# Editing a nanobody against a Veillonella DUF1292 protein

The target is a DUF1292 domain-containing protein from Veillonella: MATDAILDFYDALDFEIIDFDGYDTLFVELLDDGTYATVSDDDGHMPDTLDTPIVFNVYDDTDSFQWSVSLNDSHQLQALLEEHTSTEDFLNALQMIRTENIENYQ

The starting nanobody, numbered sequentially along its chain: EVQLVESGGGLVQPGRSLTLSCAASGFTSSINAAGWYRQAPGKQRELVAAIVNTETRYADSVKGRFTISRDNAKNSIYLQMNSLRPEDTALYYCAADIYDGGARFYWGQGTQVTVSS

Folding the sequences together gives this model.
Amino acid sequence: MATDAILDFYDALDFEIIDFDGYDTLFVELLDDGTYATVSDDDGHMPDTLDTPIVFNVYDDTDSFQWSVSLNDSHQLQALLEEHTSTEDFLNALQMIRTENIENYQ
Amino acid sequence: EVQLVESGGGLVQPGRSLTLSCAASGFTSSINAAGWYRQAPGKQRELVAAIVNTETRYADSVKGRFTISRDNAKNSIYLQMNSLRPEDTALYYCAADIYDGGARFYWGQGTQVTVSS
């Protein structure tokens, strides 16, 4: 069950709550072609706190999974959105993190 | 349960080639990203090659000699190793970030490559 703090935080970032496969899910449209994203914890659920590690998951207009990137927490996502004002720059920044994550697995 | 199973390792002479394979199973969704890592005795495990979408990355020591690829239909990741050198001797691991409602990173058990004259 998401707390008011989680809902307020993500509402301020223009995320919506949708029903995704029977779960309340953080959702945002990314591109004109129907590309969208969801945010979850590592288990695919709403994050419990803003410090919980999160996953940013990208889907196409047929609901087919495209890619995902693990982020340290919701604050990192907020900082990326504030730093990159265009969707293209934001998505490029996520791809850099995605590559860094695979390079740095221990 | 998710499993990554490597194969194709062995003993080869310097200058020869090997192809490593990694079969991924036990999930219904997708491999998000994958890589090959290696660990020689007494050394830290290092990334050899990674594939993220269609983009590939290589350690400097293997560029031009090794090629990573994937076959999404077979859920398989490959490492073509050409012009092998004794310093390529290591235990080679497949690893993958697998999306299946959440996201988790999985490791195989490894396959030994030994390059010796």

All structures and outcomes here are computed predictions, not measurements.

## Candidate 1

Does editing the binder's asparagine 32 to aspartate bring an improvement or a regression in predicted binding? A regression, so the starting design remains the template, the best design so far and the one that receives the next edits.

In CDR1, Asn32 packs against the target's Phe65 and Ser68 and hydrogen-bonds to Ser68 and Arg98. The variant cannot be placed reliably, but aspartate's side chain cannot donate a hydrogen bond, which may matter beside the Ser68 backbone.

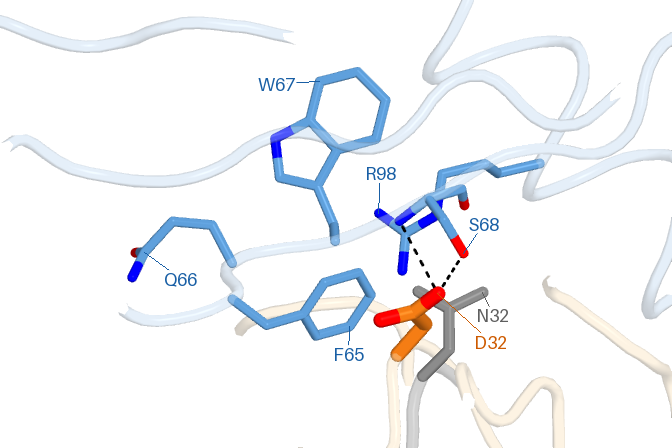
Asparagine 32 (gray) to aspartate (orange), with target residues in blue, including Phe65, Ser68 and Arg98. The close-ups each come from a single predicted structure, whose polar contacts are dashed; only those that persist from model to model count as bonds in the text.

## Candidate 2

Is affinity likely to rise or fall with asparagine 32 to serine, arginine 57 to lysine, arginine 104 to glutamine and phenylalanine 105 to tyrosine? It is predicted to fall.

In the template, Arg57 and Arg104 form salt bridges with the target's Glu103 and Asp43, respectively. Lysine keeps its position's charge, glutamine does not, and serine may fall short of Asn32's partners. With the pose uncertain, none can be singled out.

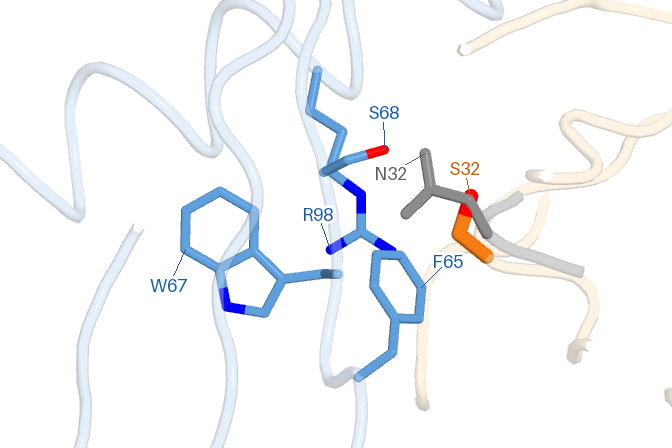
Asparagine 32 to serine, overlaid on the template's pose near target Phe65, Ser68 and Arg98.

## Candidate 3

Do asparagine 32 to glutamine, asparagine 53 to tryptophan, arginine 57 to threonine and phenylalanine 105 to tyrosine disrupt association? Yes, modelled association weakens.

Both binder asparagines hydrogen-bond to the target's Arg98, and larger replacements could crowd it. No dependable structure emerges to separate that possibility from the other edits.

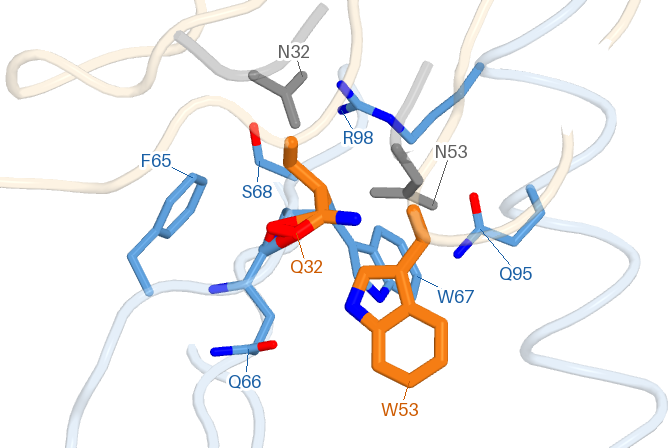
Asparagine 32 to glutamine and asparagine 53 to tryptophan, with target Ser68, Gln95 and Arg98.

## Candidate 4

Could phenylalanine 105 to leucine weaken the interaction? That is unlikely: it is predicted to strengthen it, and this candidate becomes the template.

In CDR3, Phe105 rests against the target's Ile102 and Tyr105, whereas leucine keeps only Tyr105. The binder's Trp107 gains packing against target Tyr105 and Gln106, while its Gly101 loses a backbone hydrogen bond to target Gly44. A smaller side chain may let the neighboring framework settle closer.

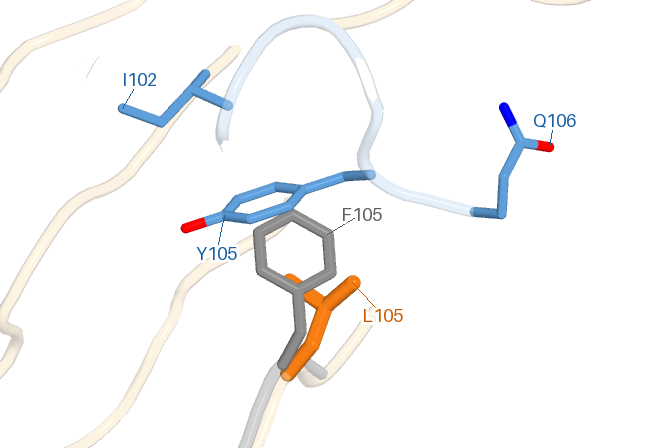
Phenylalanine 105 to leucine, with target Ile102, Tyr105 and Gln106.

## Candidate 5

Would you agree that arginine 57 to aspartate makes a better binder? The prediction disagrees: it binds far worse.

Arg57, in CDR2, lies against the target's Thr99 and pairs with Glu103. The new pose is unresolved, but an acid facing that glutamate would plausibly turn attraction into repulsion.

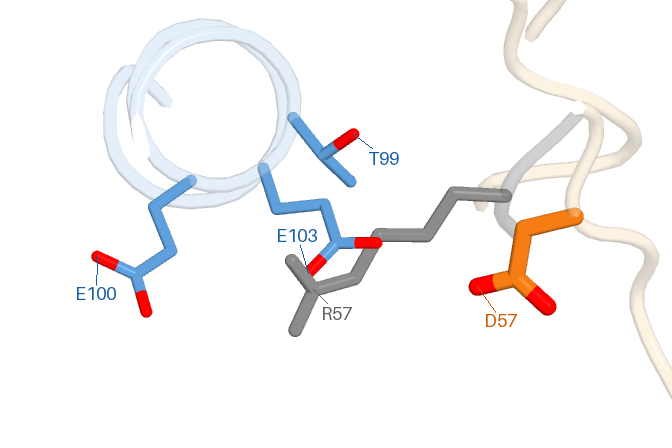
Arginine 57 to aspartate, with target Thr99, Glu100 and Glu103.

## Candidate 6

Is alanine 50 to tryptophan a step forward or back for binding? A large step back, by prediction.

The methyl group of Ala50, in CDR2, meets Ile102 on the target's helix. There is probably no room for an indole ring, although the variant yields no trustworthy pose to confirm this.

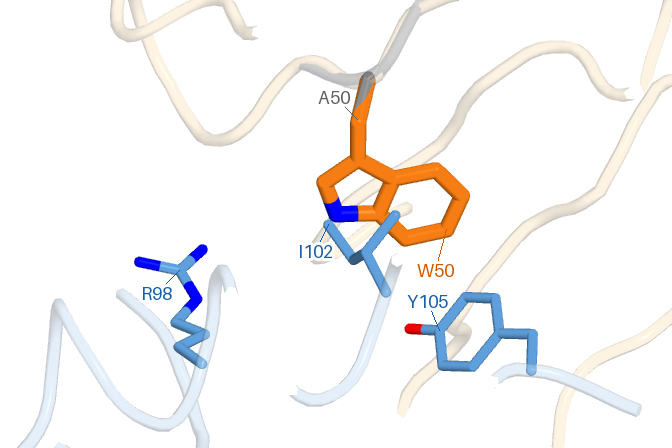
Alanine 50 to tryptophan, overlaid on the template's pose near target Arg98, Ile102 and Tyr105.

## Candidate 7

Is the binder likely to gain or lose affinity with asparagine 32 to aspartate, asparagine 53 to serine, glycine 101 to tyrosine and glycine 102 to proline? It is expected to lose a great deal.

Aspartate 32 is already unfavorable alone. The CDR3 glycines only graze the target's loop around Asp43, but may allow a turn that tyrosine and proline resist. The complex is too uncertain to apportion blame.

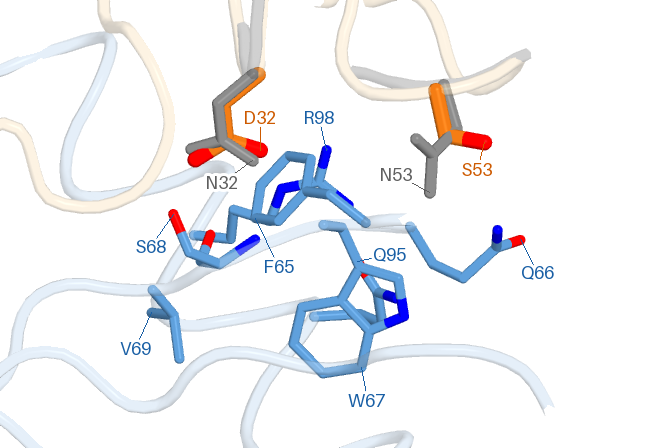
Asparagine 32 to aspartate and asparagine 53 to serine, overlaid on the template's pose near target Ser68 and Arg98.

## Candidate 8

Do serine 29 to glycine, glycine 101 to aspartate, glycine 102 to threonine and leucine 105 to phenylalanine disrupt association? Yes, the predicted disruption is severe.

The binder's Ser29 has no stable target contact, and phenylalanine undoes a favorable edit. Replacing the glycines may strain CDR3 and bring an acid near the target's Asp43, though no reliable pose shows this.

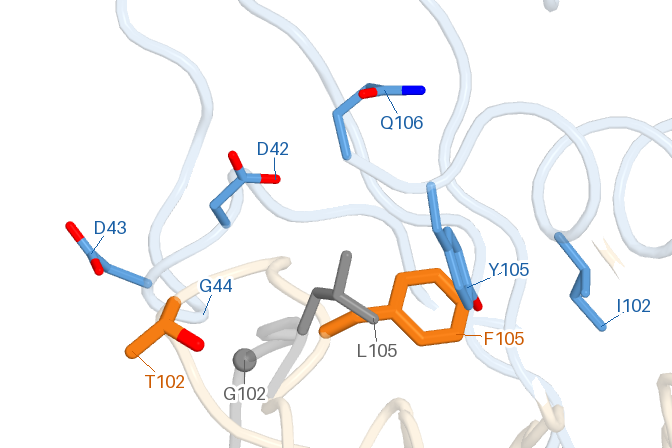
Leucine 105 to phenylalanine and glycine 102 to threonine, overlaid on the template's pose near target Asp42, Asp43 and Tyr105.

## Candidate 9

Could asparagine 53 to glycine weaken the interaction? Probably not: computed binding improves, and Gly53 joins Leu105 in the template.

This CDR2 edit trades a hydrogen bond to the target's Arg98 for a glancing contact, and the binder's Ala33 stops packing against target Ile102. The contacts do not explain the gain. Glycine may simply suit the loop's backbone better.

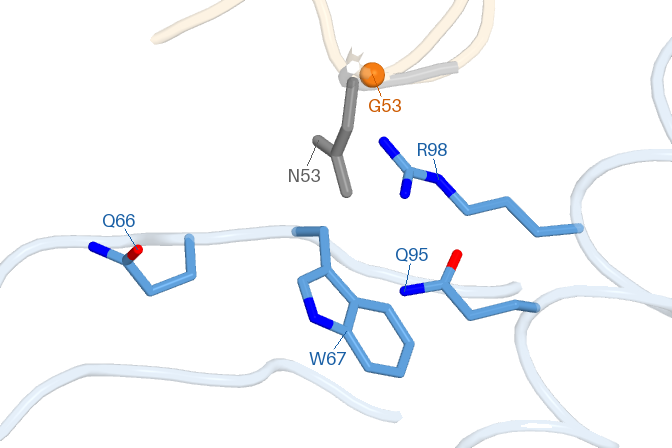
Asparagine 53 to glycine, with target Trp67, Gln95 and Arg98.

## Candidate 10

Does the claim that alanine 95 to tryptophan improves on the template hold up? No, predicted binding is much worse.

Ala95, at the base of CDR3, just brushes the target's Tyr105. Light contact need not mean spare room: tryptophan may overfill the space, though its placement is unknown.

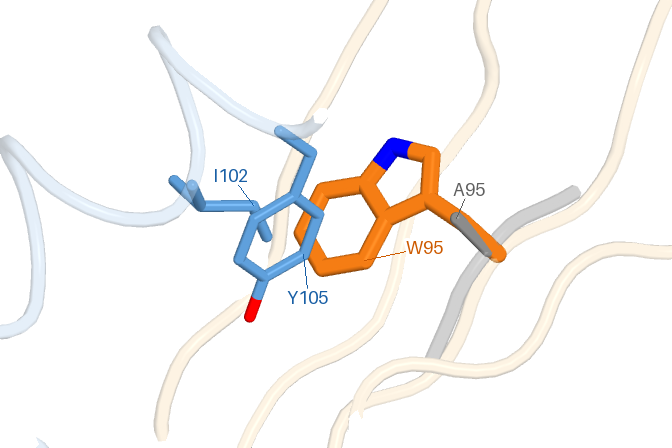
Alanine 95 to tryptophan, overlaid on the template's pose near target Ile102 and Tyr105.

## Candidate 11

Do asparagine 32 to valine, valine 52 to isoleucine, glycine 101 to tyrosine and leucine 105 to phenylalanine amount to an improvement or a regression? A large regression in modelled binding.

Valine cannot reproduce Asn32's side-chain hydrogen bonds, and isoleucine adds bulk where the binder's Val52 meets target Arg98 and Ile102. No clear arrangement emerges, and any of the edits could contribute.

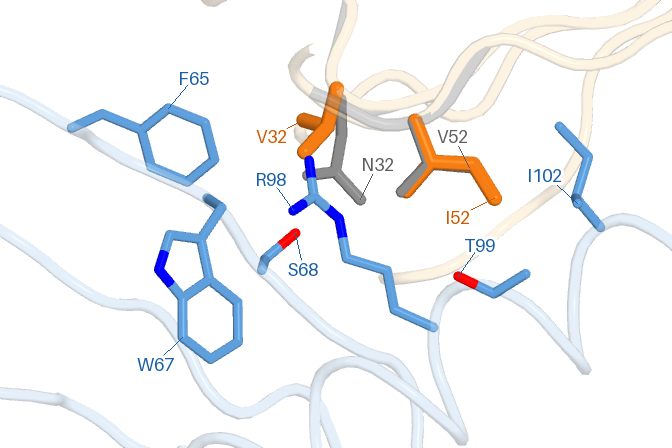
Asparagine 32 to valine and valine 52 to isoleucine, overlaid on the template's pose near target Ser68, Arg98 and Ile102.

## Candidate 12

Should tyrosine 99 to serine gain or lose affinity? It is predicted to lose heavily.

In CDR3, Tyr99 packs against the target's Asn57 and Phe65 and hydrogen-bonds to its Tyr59. The variant's pose is unsettled, but serine presumably lacks both the surface for that packing and the reach for that bond.

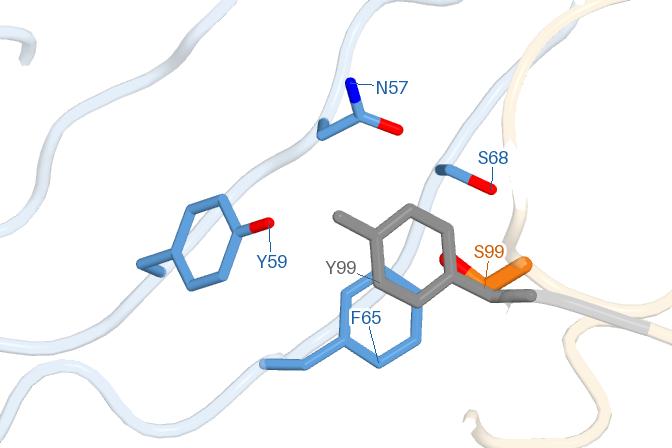
Tyrosine 99 to serine, overlaid on the template's pose near target Asn57, Tyr59 and Phe65.

## Candidate 13

Does arginine 104 to asparagine disrupt association? Yes, it is predicted to weaken.

The salt bridge from CDR3 to the target's Asp43 disappears, and asparagine only skims the neighboring Asp42. The binder's Ser30 also loses its packing against target Phe65. This acidic loop seems to favor a long, positive partner.

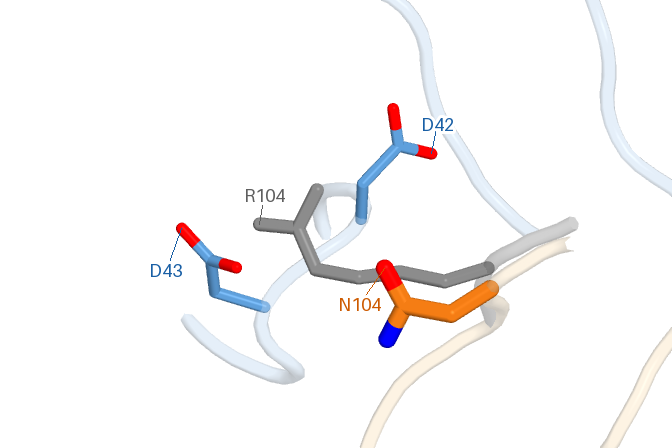
Arginine 104 to asparagine, with target Asp42 and Asp43.

## Candidate 14

Could leucine 105 to phenylalanine, on its own, weaken the interaction? Yes, weaker binding is expected.

The ring regains the target's Ile102, and the binder's Tyr99 adds packing against target Tyr59. However, binder Ser30, Tyr37 and Val52 lose their packing against target Phe65, Tyr105 and Ile102, respectively. A local gain apparently costs fit elsewhere.

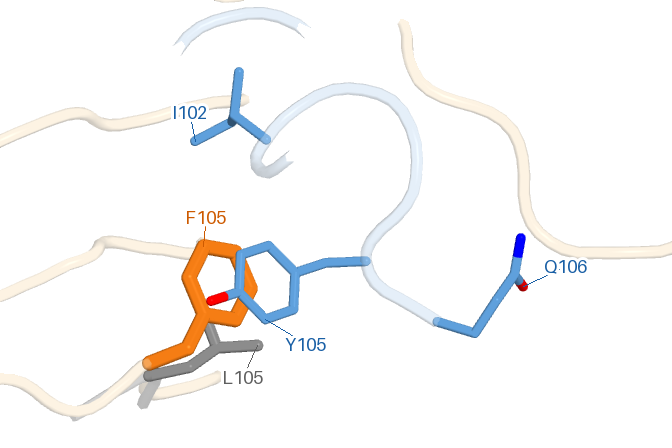
Leucine 105 to phenylalanine, with target Ile102, Tyr105 and Gln106.

## Candidate 15

Is it fair to claim that glycine 53 to glutamine makes a better binder? No, it is modelled to bind worse.

Glutamine hydrogen-bonds to and packs against the target's Arg98, which glycine hardly reaches. As with asparagine here, more contact does not help, which hints again at a backbone preference.

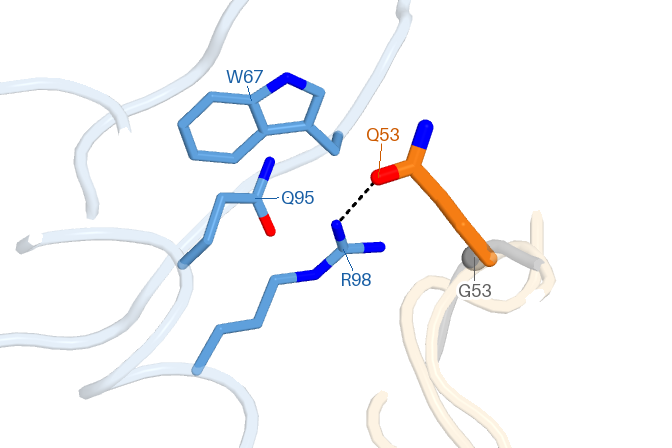
Glycine 53 to glutamine, with target Trp67, Gln95 and Arg98.

## Candidate 16

Are serine 30 to leucine, arginine 57 to histidine, alanine 103 to leucine and leucine 105 to valine an improvement or a regression? An improvement in predicted binding, so all four enter the template.

Leu103 keeps alanine's backbone hydrogen bond to target Asp42 and extends its packing from Val55 to Ser68 and Val69 on the target's strands. Leu30 still meets target Phe65, and His57 keeps target Thr99 but gives up the Glu103 salt bridge. Val105 stays against target Tyr105, which gains packing from the binder's Ala95 and hydrogen bonds from its Asp97.

Meanwhile, binder Asn32 loses its bond to the side chain of target Ser68, and binder Val52 loses target Ile102. The new contacts may outweigh these losses, but no single edit can take the credit.

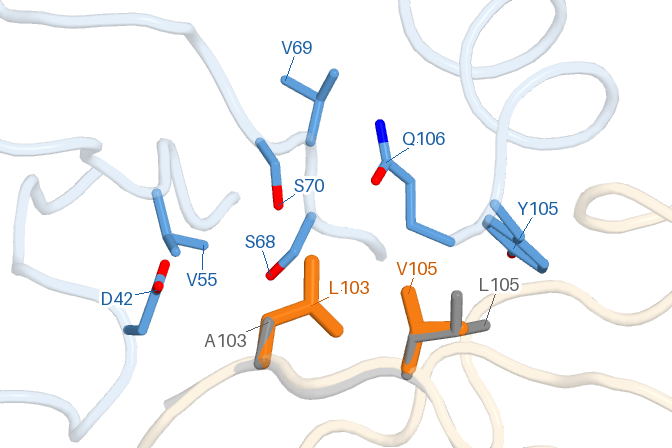
Alanine 103 to leucine and leucine 105 to valine, with target Asp42, Val55, Val69 and Tyr105.

## What the target asks of a binder

Candidate 16 is the best overall and is predicted to bind far better than the start. It carries Leu30, Gly53, His57, Leu103 and Val105: EVQLVESGGGLVQPGRSLTLSCAASGFTSLINAAGWYRQAPGKQRELVAAIVGTETHYADSVKGRFTISRDNAKNSIYLQMNSLRPEDTALYYCAADIYDGGLRVYWGQGTQVTVSS

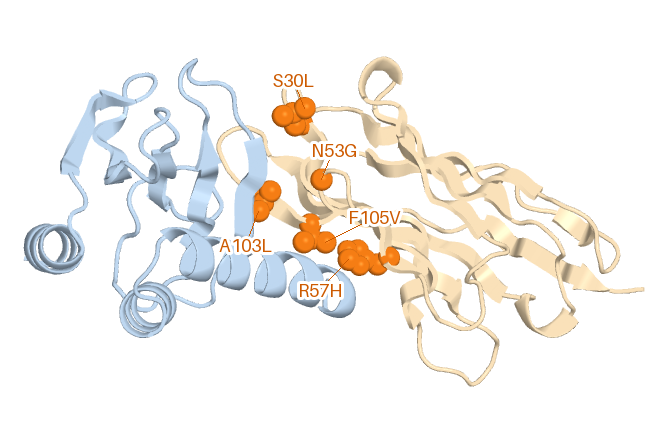
The final complex, with the target pale blue, the binder pale orange and side chains that differ from the start as orange spheres.

The predictions favor keeping the binder's Asn32 to bridge target Ser68 and Arg98, its aromatic Tyr99 against target Tyr59 and Phe65, and its positive Arg104 beside target Asp43. Against the target's Ile102 and Tyr105, they favor a compact binder surface: alanine at 50 and 95 and an aliphatic residue at 105, supported by framework Tyr37 and Trp107. Glycine is preferred at binder position 53, and leucine at 103 appears to suit the target's strands, though it is only tested alongside other edits.

They argue against tryptophan at 50 or 95, aspartate at 32 or 57, phenylalanine at 105, and trimming Tyr99 or neutralizing Arg104. Replacing the binder's Gly101 or Gly102 also looks risky, although that evidence comes only from combined edits.